Mutating a minibinder against an Owenweeksia hongkongensis hydrolase

Target, a zinc-dependent hydrolase of the beta-lactamase fold: MKNLLTLTLLFVSLLGFSQNGAITIRHIANAGLYMTDGDLNVYFDFPYKPGAFGYTIYDESELDSIKENSLFLFTHKHADHYSRKLLRQHEGEVYGPWKFSKKEGNGGEIINNPEHSFSVKAYKNKHRFSLSHCSYLITWHGKTIFVSGDAESPETIAKMENMDWAFVPEWLLYYAKLGNVNIDANRIGIYHLYPNDTVEDDYGNNVVNLRDHQEKITLKF

Starting binder, 63 residues: STPEDEAEIEQYKAELIARLPEDAARGMSDRRLRNVVNFALADVTLDEARAIYAEVEEWLREN

In silico complex, binder last:
């Protein structure tokens, strides 16, 4: 018993201590994001099919890697952000602005998961030709991540303070620059780009362009 | 969907594209603006397309 217990404790210390101190964020072509801390799996938008209009270029094996319990949060129902076919077979939780009350869609906390140090606030805003649209602010292990979706005004993002990451389309940075609106983020990811698009304007040294499927970002906590 | 449904949806796409500003100076290329319409009306039923178009028409009448 004594030797077995000692060997068991040694085995556990050799095998078992993995400390997950990072949120990884992976670009899903070209307006989607997959995020995980190694335990919780979260998608922000997902396109309805690969290669639509020469745009949503992703490897279809991405569909096979979706865990059944993954959380999906949608900014809106345009087909480069939303897949009804995927959702017919998905059994995990699905969120979108069509499900939120007025209070929830005005900076309300739509998810509070203290076990995973994970919460989400939703902000309804406008996007042309969409019946509803929202942006999300994620708090996860004390880090903050903003997902704009296709918001057309910098009004929502201008209310955010000290974000670790903000993911935005280029037009939102353009309108913010034009209006002298400060975006208080440590890092900014421009997404929603065509595979061969270039960003000609200089938006600062804290800005990166996400154009390829599976580009990855690590946010340590 | 039927061919008649698809033709009606294509008519809505054409009408929305005709209303887009030709204004890449606002940080969006002409291609991006056209694709907003394409993705808004891709993978929708006729009833959904009608709802989208009706909301746009109502907004335009008010503005």
């Amino acid at each position: 018993m004594k030797n077995l217990l000692t060997l068991t404790l040694l085995f556990v210390s050799l095998l078992g201590f993995s400390q997950n101190g990072a949120i990884t964020i992976r670009h899903i072509a070209n307006a989607g994001l997959y995020m995980t801390d190694g335990d919780l799996n979260v998608y922000f938008d997902f396109p309805y099919k690969p290669g639509a209009f020469g745009y949503t270029i992703y490897d279809e094996s991405e569909l096979d890697s979706i865990k059944e319990n993954s959380l999906f949060l949608f900014t809106h129902k345009h087909a480069d952000h939303y897949s009804r076919k995927l959702l017919r077979q998905h059994e995990g939780e699905v969120y979108g602005p069509w499900k939120f009350s007025k209070k929830e869609g005005n900076g309300g906390e739509i998810i509070n998961n203290p076990e995973h140090s994970f919460s989400v606030k939703a902000y309804k805003n406008k996007h042309r030709f969409s019946l509803s649209h929202c942006s999300y602010l994620i708090t996860w292990h004390g880090k903050t991540i903003f997902v704009s979706g296709d918001a057309e005004s910098p009004e929502t993002i201008a209310k955010m303070e000290n974000m670790d990451w903000a993911f935005v389309p280029e037009w939102l940075l353009y309108y913010a620059k034009l209006g002298n609106v400060n975006i208080d983020a440590n890092r900014i990811g421009i997404y929603h780009l065509y595979p061969n698009d270039t960003v000609e304007d200089d938006y600062g040294n804290n800005v990166v362009n996400l154009r390829d499927h599976q580009e990855k970002i690590t946010l340590k906590f | 969907s039927t061919p008649e449904d698809e033709a009606e949806i294509e008519q809505y796409k054409a009408e929305l594209i005709a209303r887009l500003p030709e204004d890449a100076a606002r940080g969006m290329s002409d291609r991006r603006l056209r694709n907003v319409v394409n993705f808004a009306l891709a993978d929708v039923t006729l009833d959904e397309a009608r709802a989208i178009y009706a909301e746009v028409e109502e907004w335009l009448r008010e503005n």

The target site was mostly loops: an aromatic patch around Tyr48 and Phe53, a stretch from Lys77 leading to helical Arg84, a loop carrying Arg128, Phe129 and Leu131, and a flank with Tyr194 and Asp197. The binder met it mainly through its second and third helices and the loop between them. Every structure and binding outcome here was computed, with no experimental affinity data behind it. Each mutant was compared with the parent sequence, meaning the best design up to that point.

Mutant 1. As a result of Val36Leu and Trp59Phe, predicted affinity fell sharply. Binder Val36, in helix 2, had rested against target Arg128 and Phe129, while Trp59, in helix 3, had no consistent target contact. The mutant could not be placed reliably on the target, and the old contacts did not explain why two fairly conservative mutations cost so much.

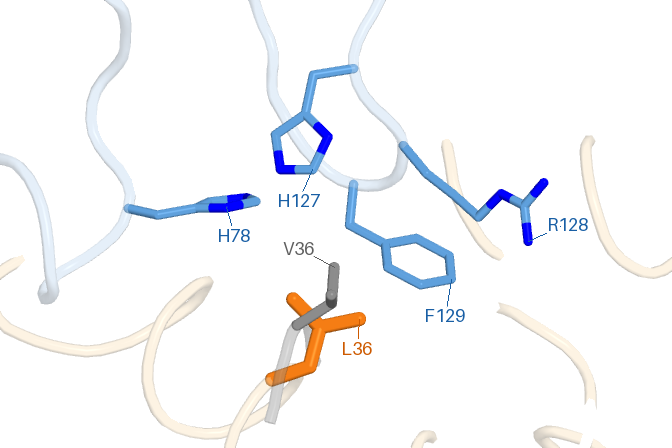
Val36Leu near target Arg128 and Phe129, with the old side chain gray, the new one orange and target residues blue. These views use one predicted model apiece and draw its polar contacts as dashes; only those that persist from model to model count as bonds in the text.

Mutant 2. For the Arg26Asp, Asp43Glu and Glu55Tyr variant, the interface was predicted to bind better. Binder loop residue Arg26 had only grazed target Trp171 and Tyr174, whereas Asp26 formed a salt bridge with target Arg128. Asp43 had touched target Tyr48 and Arg84; the longer Glu43 kept Tyr48, reached Ala79 and Tyr82, and hydrogen-bonded to the Arg84 backbone. In helix 3, Glu55 had lain against target Leu131, but Tyr55 packed on target Phe129 and hydrogen-bonded to its backbone.

Elsewhere, binder Phe39 picked up target His78, and binder Val44 gained a backbone hydrogen bond to target Arg84. Binder Glu48 lost its salt bridge with that arginine and settled against target Leu131. Charge pairing, longer reach and aromatic packing could each have helped. All three mutations went into the new parent sequence.

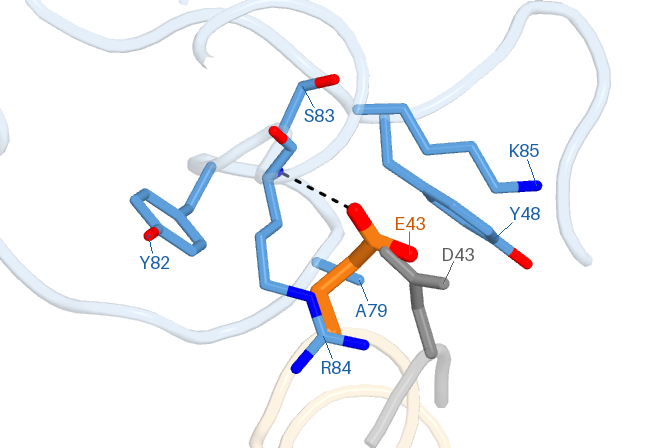
Asp43Glu beside target Tyr48, Ala79, Tyr82 and Arg84.

Mutant 3. The Glu43Leu, Ala51Trp and Ile52Glu variant looked, computationally, like a far worse binder than the parent sequence. No dependable complex emerged. Leucine could not offer the side-chain hydrogen bonding that glutamate can near the target Arg84 backbone. Binder Ala51 and Ile52 had both packed on target Leu131, so a bulky indole and a new charge may also have spoiled that greasy contact.

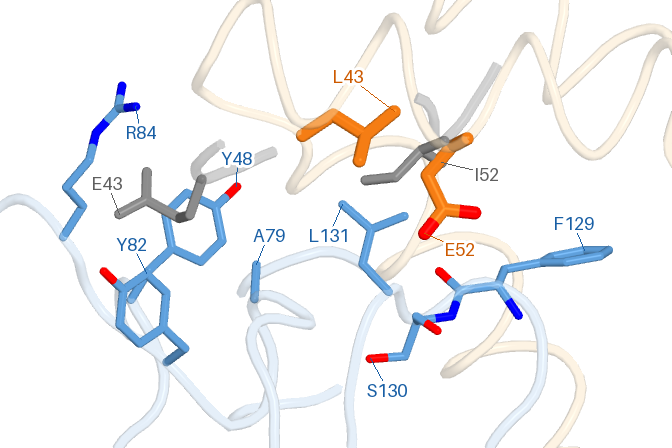
Glu43Leu and Ile52Glu laid onto the parent pose, near target Tyr48, Arg84 and Leu131.

Mutant 4. What Ser1His, Asp26Glu and Glu43Arg did, basically, was greatly reduce predicted binding. The binder's N-terminal serine had only brushed target Arg84. Glu26 kept the charge that paired with target Arg128 but changed its reach, while Arg43 reversed a charge beside target Arg84. Repulsion there was a reasonable guess, though there was no trustworthy pose to check it against.

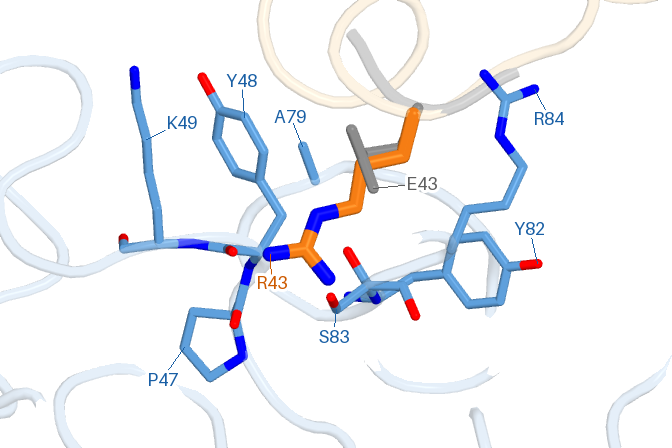
Glu43Arg laid onto the parent pose, near target Tyr48, Tyr82 and Arg84.

Mutant 5. Swapping in Val36Ala and Glu48Asn left a much weaker binder in the prediction. In the parent sequence, Val36 packed on target Phe129, and Glu48 in helix 3 touched target Leu131 and formed a salt bridge with target Lys77. Alanine offered less nonpolar surface and asparagine no charge, so either could have contributed to the loss of a well-defined complex.

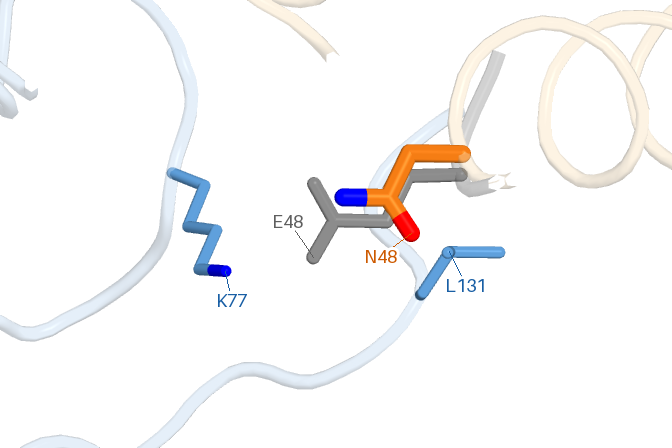
Glu48Asn laid onto the parent pose, near target Lys77 and Leu131.

Mutant 6. As a result of Phe39Tyr, Ala40Gly and Ala51Val, computed affinity dropped steeply. Binder Phe39 had nestled among target Phe53, Tyr55, His78, Ala79 and Asp80, with a backbone-to-backbone hydrogen bond to Ala79. An extra hydroxyl may not have fitted there. Gly40 removed the methyl facing target His78, and Val51 added branching beside target Leu131; both also suit helices less well than alanine. The mutant's placement was too uncertain to separate these effects.

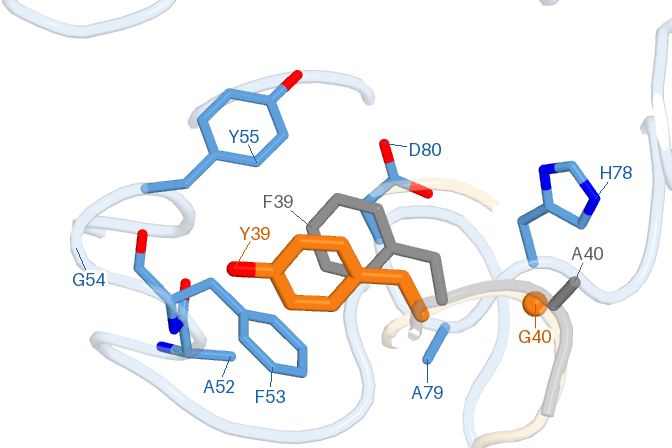
Phe39Tyr and Ala40Gly laid onto the parent pose, near target Phe53, His78 and Asp80.

Mutant 7. For the Val37Thr and Val56Leu variant, the modelled interface bound far worse. The two binder valines, from helices 2 and 3, had both packed on target Phe129. Threonine introduced a hydroxyl and leucine a different shape, and no convincing pose was found. That suggested a close nonpolar fit around the ring, without showing which valine mattered more.

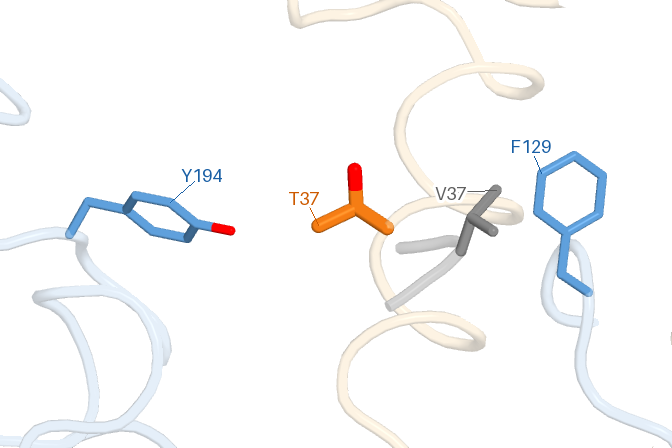
Val37Thr laid onto the parent pose, near target Phe129 and Tyr194.

Mutant 8. The Arg32Leu, Ile52Tyr and Tyr55Phe variant looked like a much poorer binder than the parent sequence in the modelling. Leucine could not replace the salt bridge from binder Arg32, in helix 2, to target Asp197. Tyr52 put a large ring where isoleucine had met target Leu131, and Phe55 lacked the hydroxyl for hydrogen bonding to the target Phe129 backbone. Any of these might have explained why the complex became uncertain.

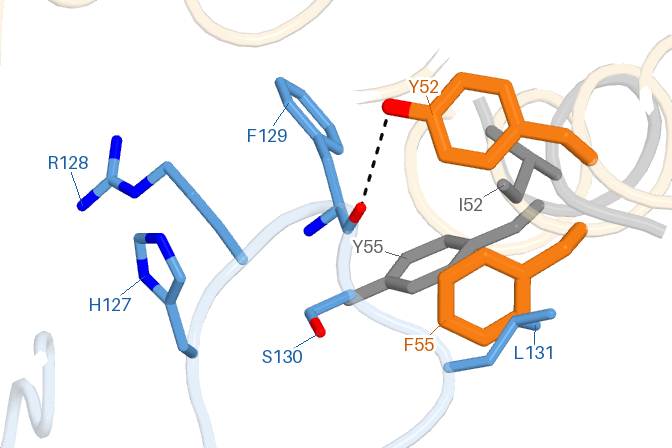
Tyr55Phe and Ile52Tyr beside target Arg128, Phe129 and Leu131.

Mutant 9. What Phe39Lys, Glu43Asp and Val56Ala did was cut predicted binding drastically, leaving no reliable pose. Lysine put a flexible, charged chain where the binder's phenyl ring had sat among target Phe53, His78 and their neighbors. Ala56 offered less to target Phe129. Asp43 merely restored the starting residue, which had been compatible with a modelled complex, so the other two seemed likelier causes.

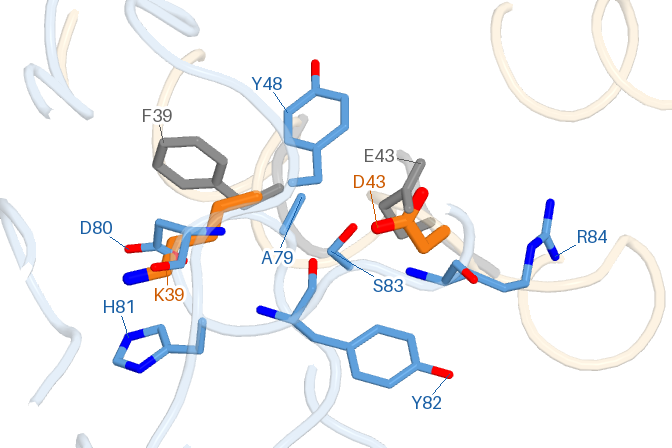
Phe39Lys and Glu43Asp laid onto the parent pose, near target Tyr48, Asp80 and Arg84.

Mutant 10. With Ala40Val and Ala51Arg swapped in, the binder ended up far weaker by prediction. The two alanines had touched target His78 and Leu131, respectively. Valine may have crowded the histidine, or arginine may have sat badly beside the leucine, but the model gave no credible arrangement to decide from.

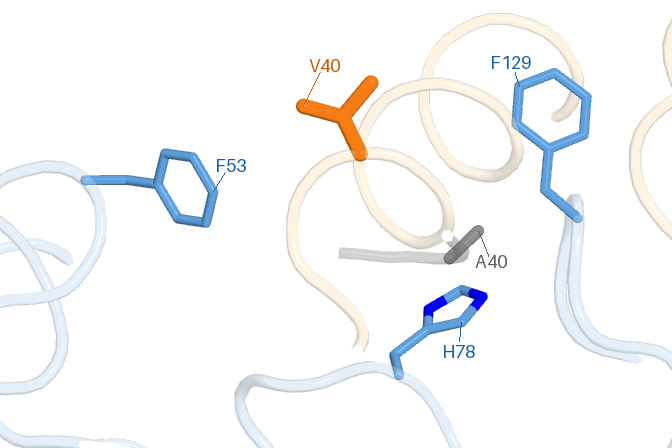
Ala40Val laid onto the parent pose, near target Phe53, His78 and Phe129.

Mutant 11. As a result of Val36Leu and Ala51Gln, predicted affinity increased. Binder Leu36 still packed on target Phe129, and Gln51 still packed on target Leu131. With the partners unchanged, the contacts did not really explain the gain, though longer, helix-friendly side chains may have fitted more snugly. Both mutations were carried into the new parent sequence. Since Val36Leu had also appeared in mutant 1, that loss probably involved Trp59Phe or the different background.

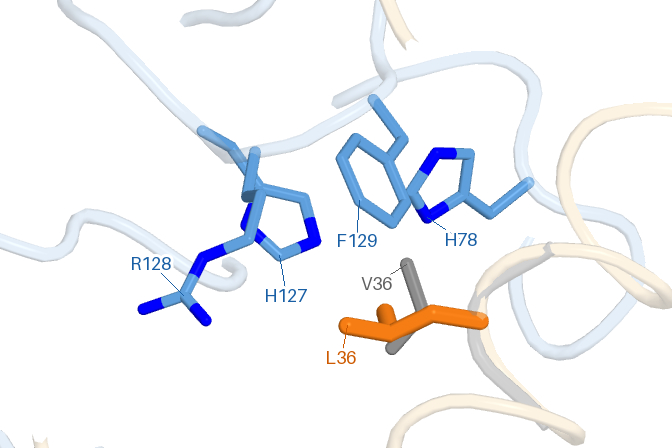
Val36Leu beside target His78, Arg128 and Phe129.

Mutant 12. For the Arg32Tyr, Ala40His and Trp59Gln variant, the interface was expected to bind much worse. In this parent sequence, Arg32 lay against target Tyr194 as well as pairing with Asp197, and Trp59 packed on target Arg128 and Phe129. The mutant gave up both the charge and the indole, while adding bulk opposite target His78. Any of these could have left it without a settled pose.

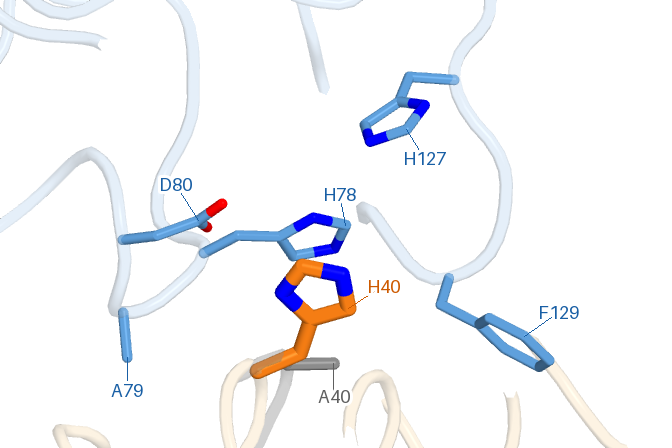
Ala40His beside target His78, Asp80 and Phe129.

Mutant 13. The Asp26Met, Arg32Gln and Ala40Pro variant was modelled as a far worse binder than the parent sequence. Neutral side chains could not sustain the salt bridges to target Arg128 and Asp197. Proline, facing target His78, might also have distorted the binder's helix 2 right beside Phe39. No clear binding arrangement remained.

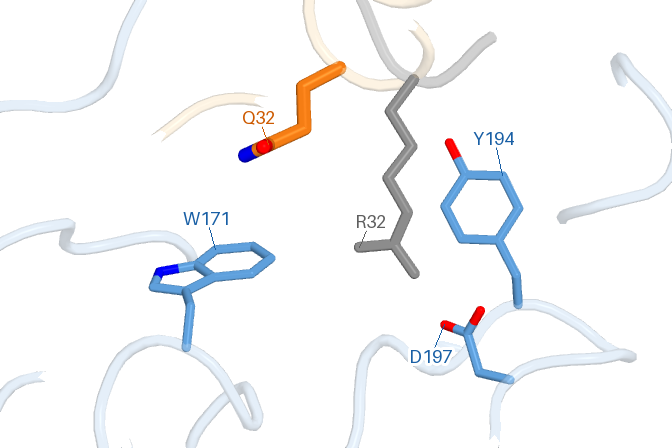
Arg32Gln laid onto the parent pose, near target Trp171, Tyr194 and Asp197.

Mutant 14. What Asp5Glu and Phe39Lys did, essentially, was weaken predicted binding severely, again with no dependable complex. Binder Asp5, in helix 1, had no stable target contact, and its replacement was conservative. Phe39 had touched target Tyr48, Ala52, Phe53, Tyr55 and His78 through Asp80. Losing that ring was the likeliest cause, consistent with mutant 9.

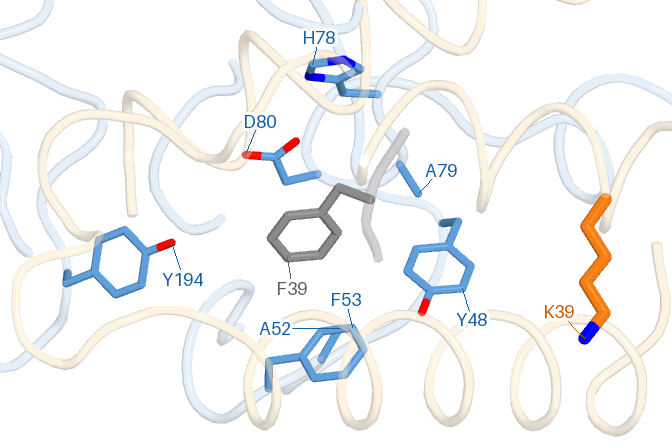
Phe39Lys laid onto the parent pose, near target Tyr48, Phe53, His78 and Asp80.

Mutant 15. Swapping in Ala24Leu, Arg32Ser and Tyr55Phe gave a much weaker predicted binder, with no secure placement. Binder loop residue Ala24 had only skimmed target Arg128. Serine was short and uncharged for the job Arg32 did at target Tyr194 and Asp197. Phe55 kept a ring for target Arg128 and Phe129 but lost the hydroxyl. As in mutant 8, positions 32 and 55 changed together, so their effects stayed entangled.

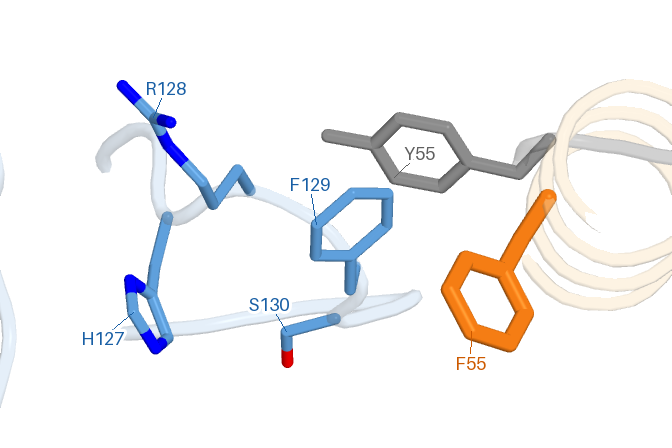
Tyr55Phe beside target Arg128, Phe129 and Ser130.

The best design overall was mutant 11, predicted to bind far better than the start, with a confidently modelled interface. It carried Arg26Asp, Val36Leu, Asp43Glu, Ala51Gln and Glu55Tyr.

Final sequence: STPEDEAEIEQYKAELIARLPEDAADGMSDRRLRNLVNFALAEVTLDEARQIYAYVEEWLREN

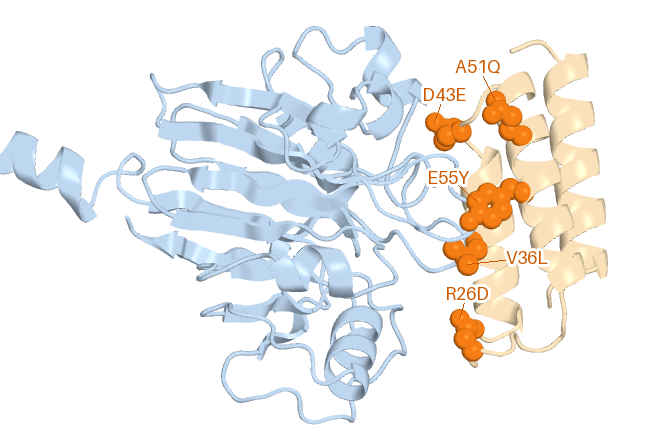
The final complex, with the target pale blue, the binder pale orange and side chains differing from the start as orange spheres.

Because mutations always came in groups, the preferences at individual positions were inferences. The predictions favored a binder with Phe39 in the target's Tyr48/Phe53/His78 pocket and a small alanine beside it at 40. They favored surrounding target Phe129 with the binder's aliphatic Leu36, Val37 and Val56 and aromatic Tyr55 and Trp59, and covering target Leu131 with Ile52 and Gln51. Around those cores, they favored binder Asp26, Arg32 and Glu48 opposite target Arg128, Asp197 and Lys77, respectively, with Glu43 reaching the target Arg84 backbone. They argued against replacing the binder's Phe39 or Ala40, removing those charges or the Tyr55 hydroxyl, and putting charged or bulky aromatic side chains at binder positions 51 and 52.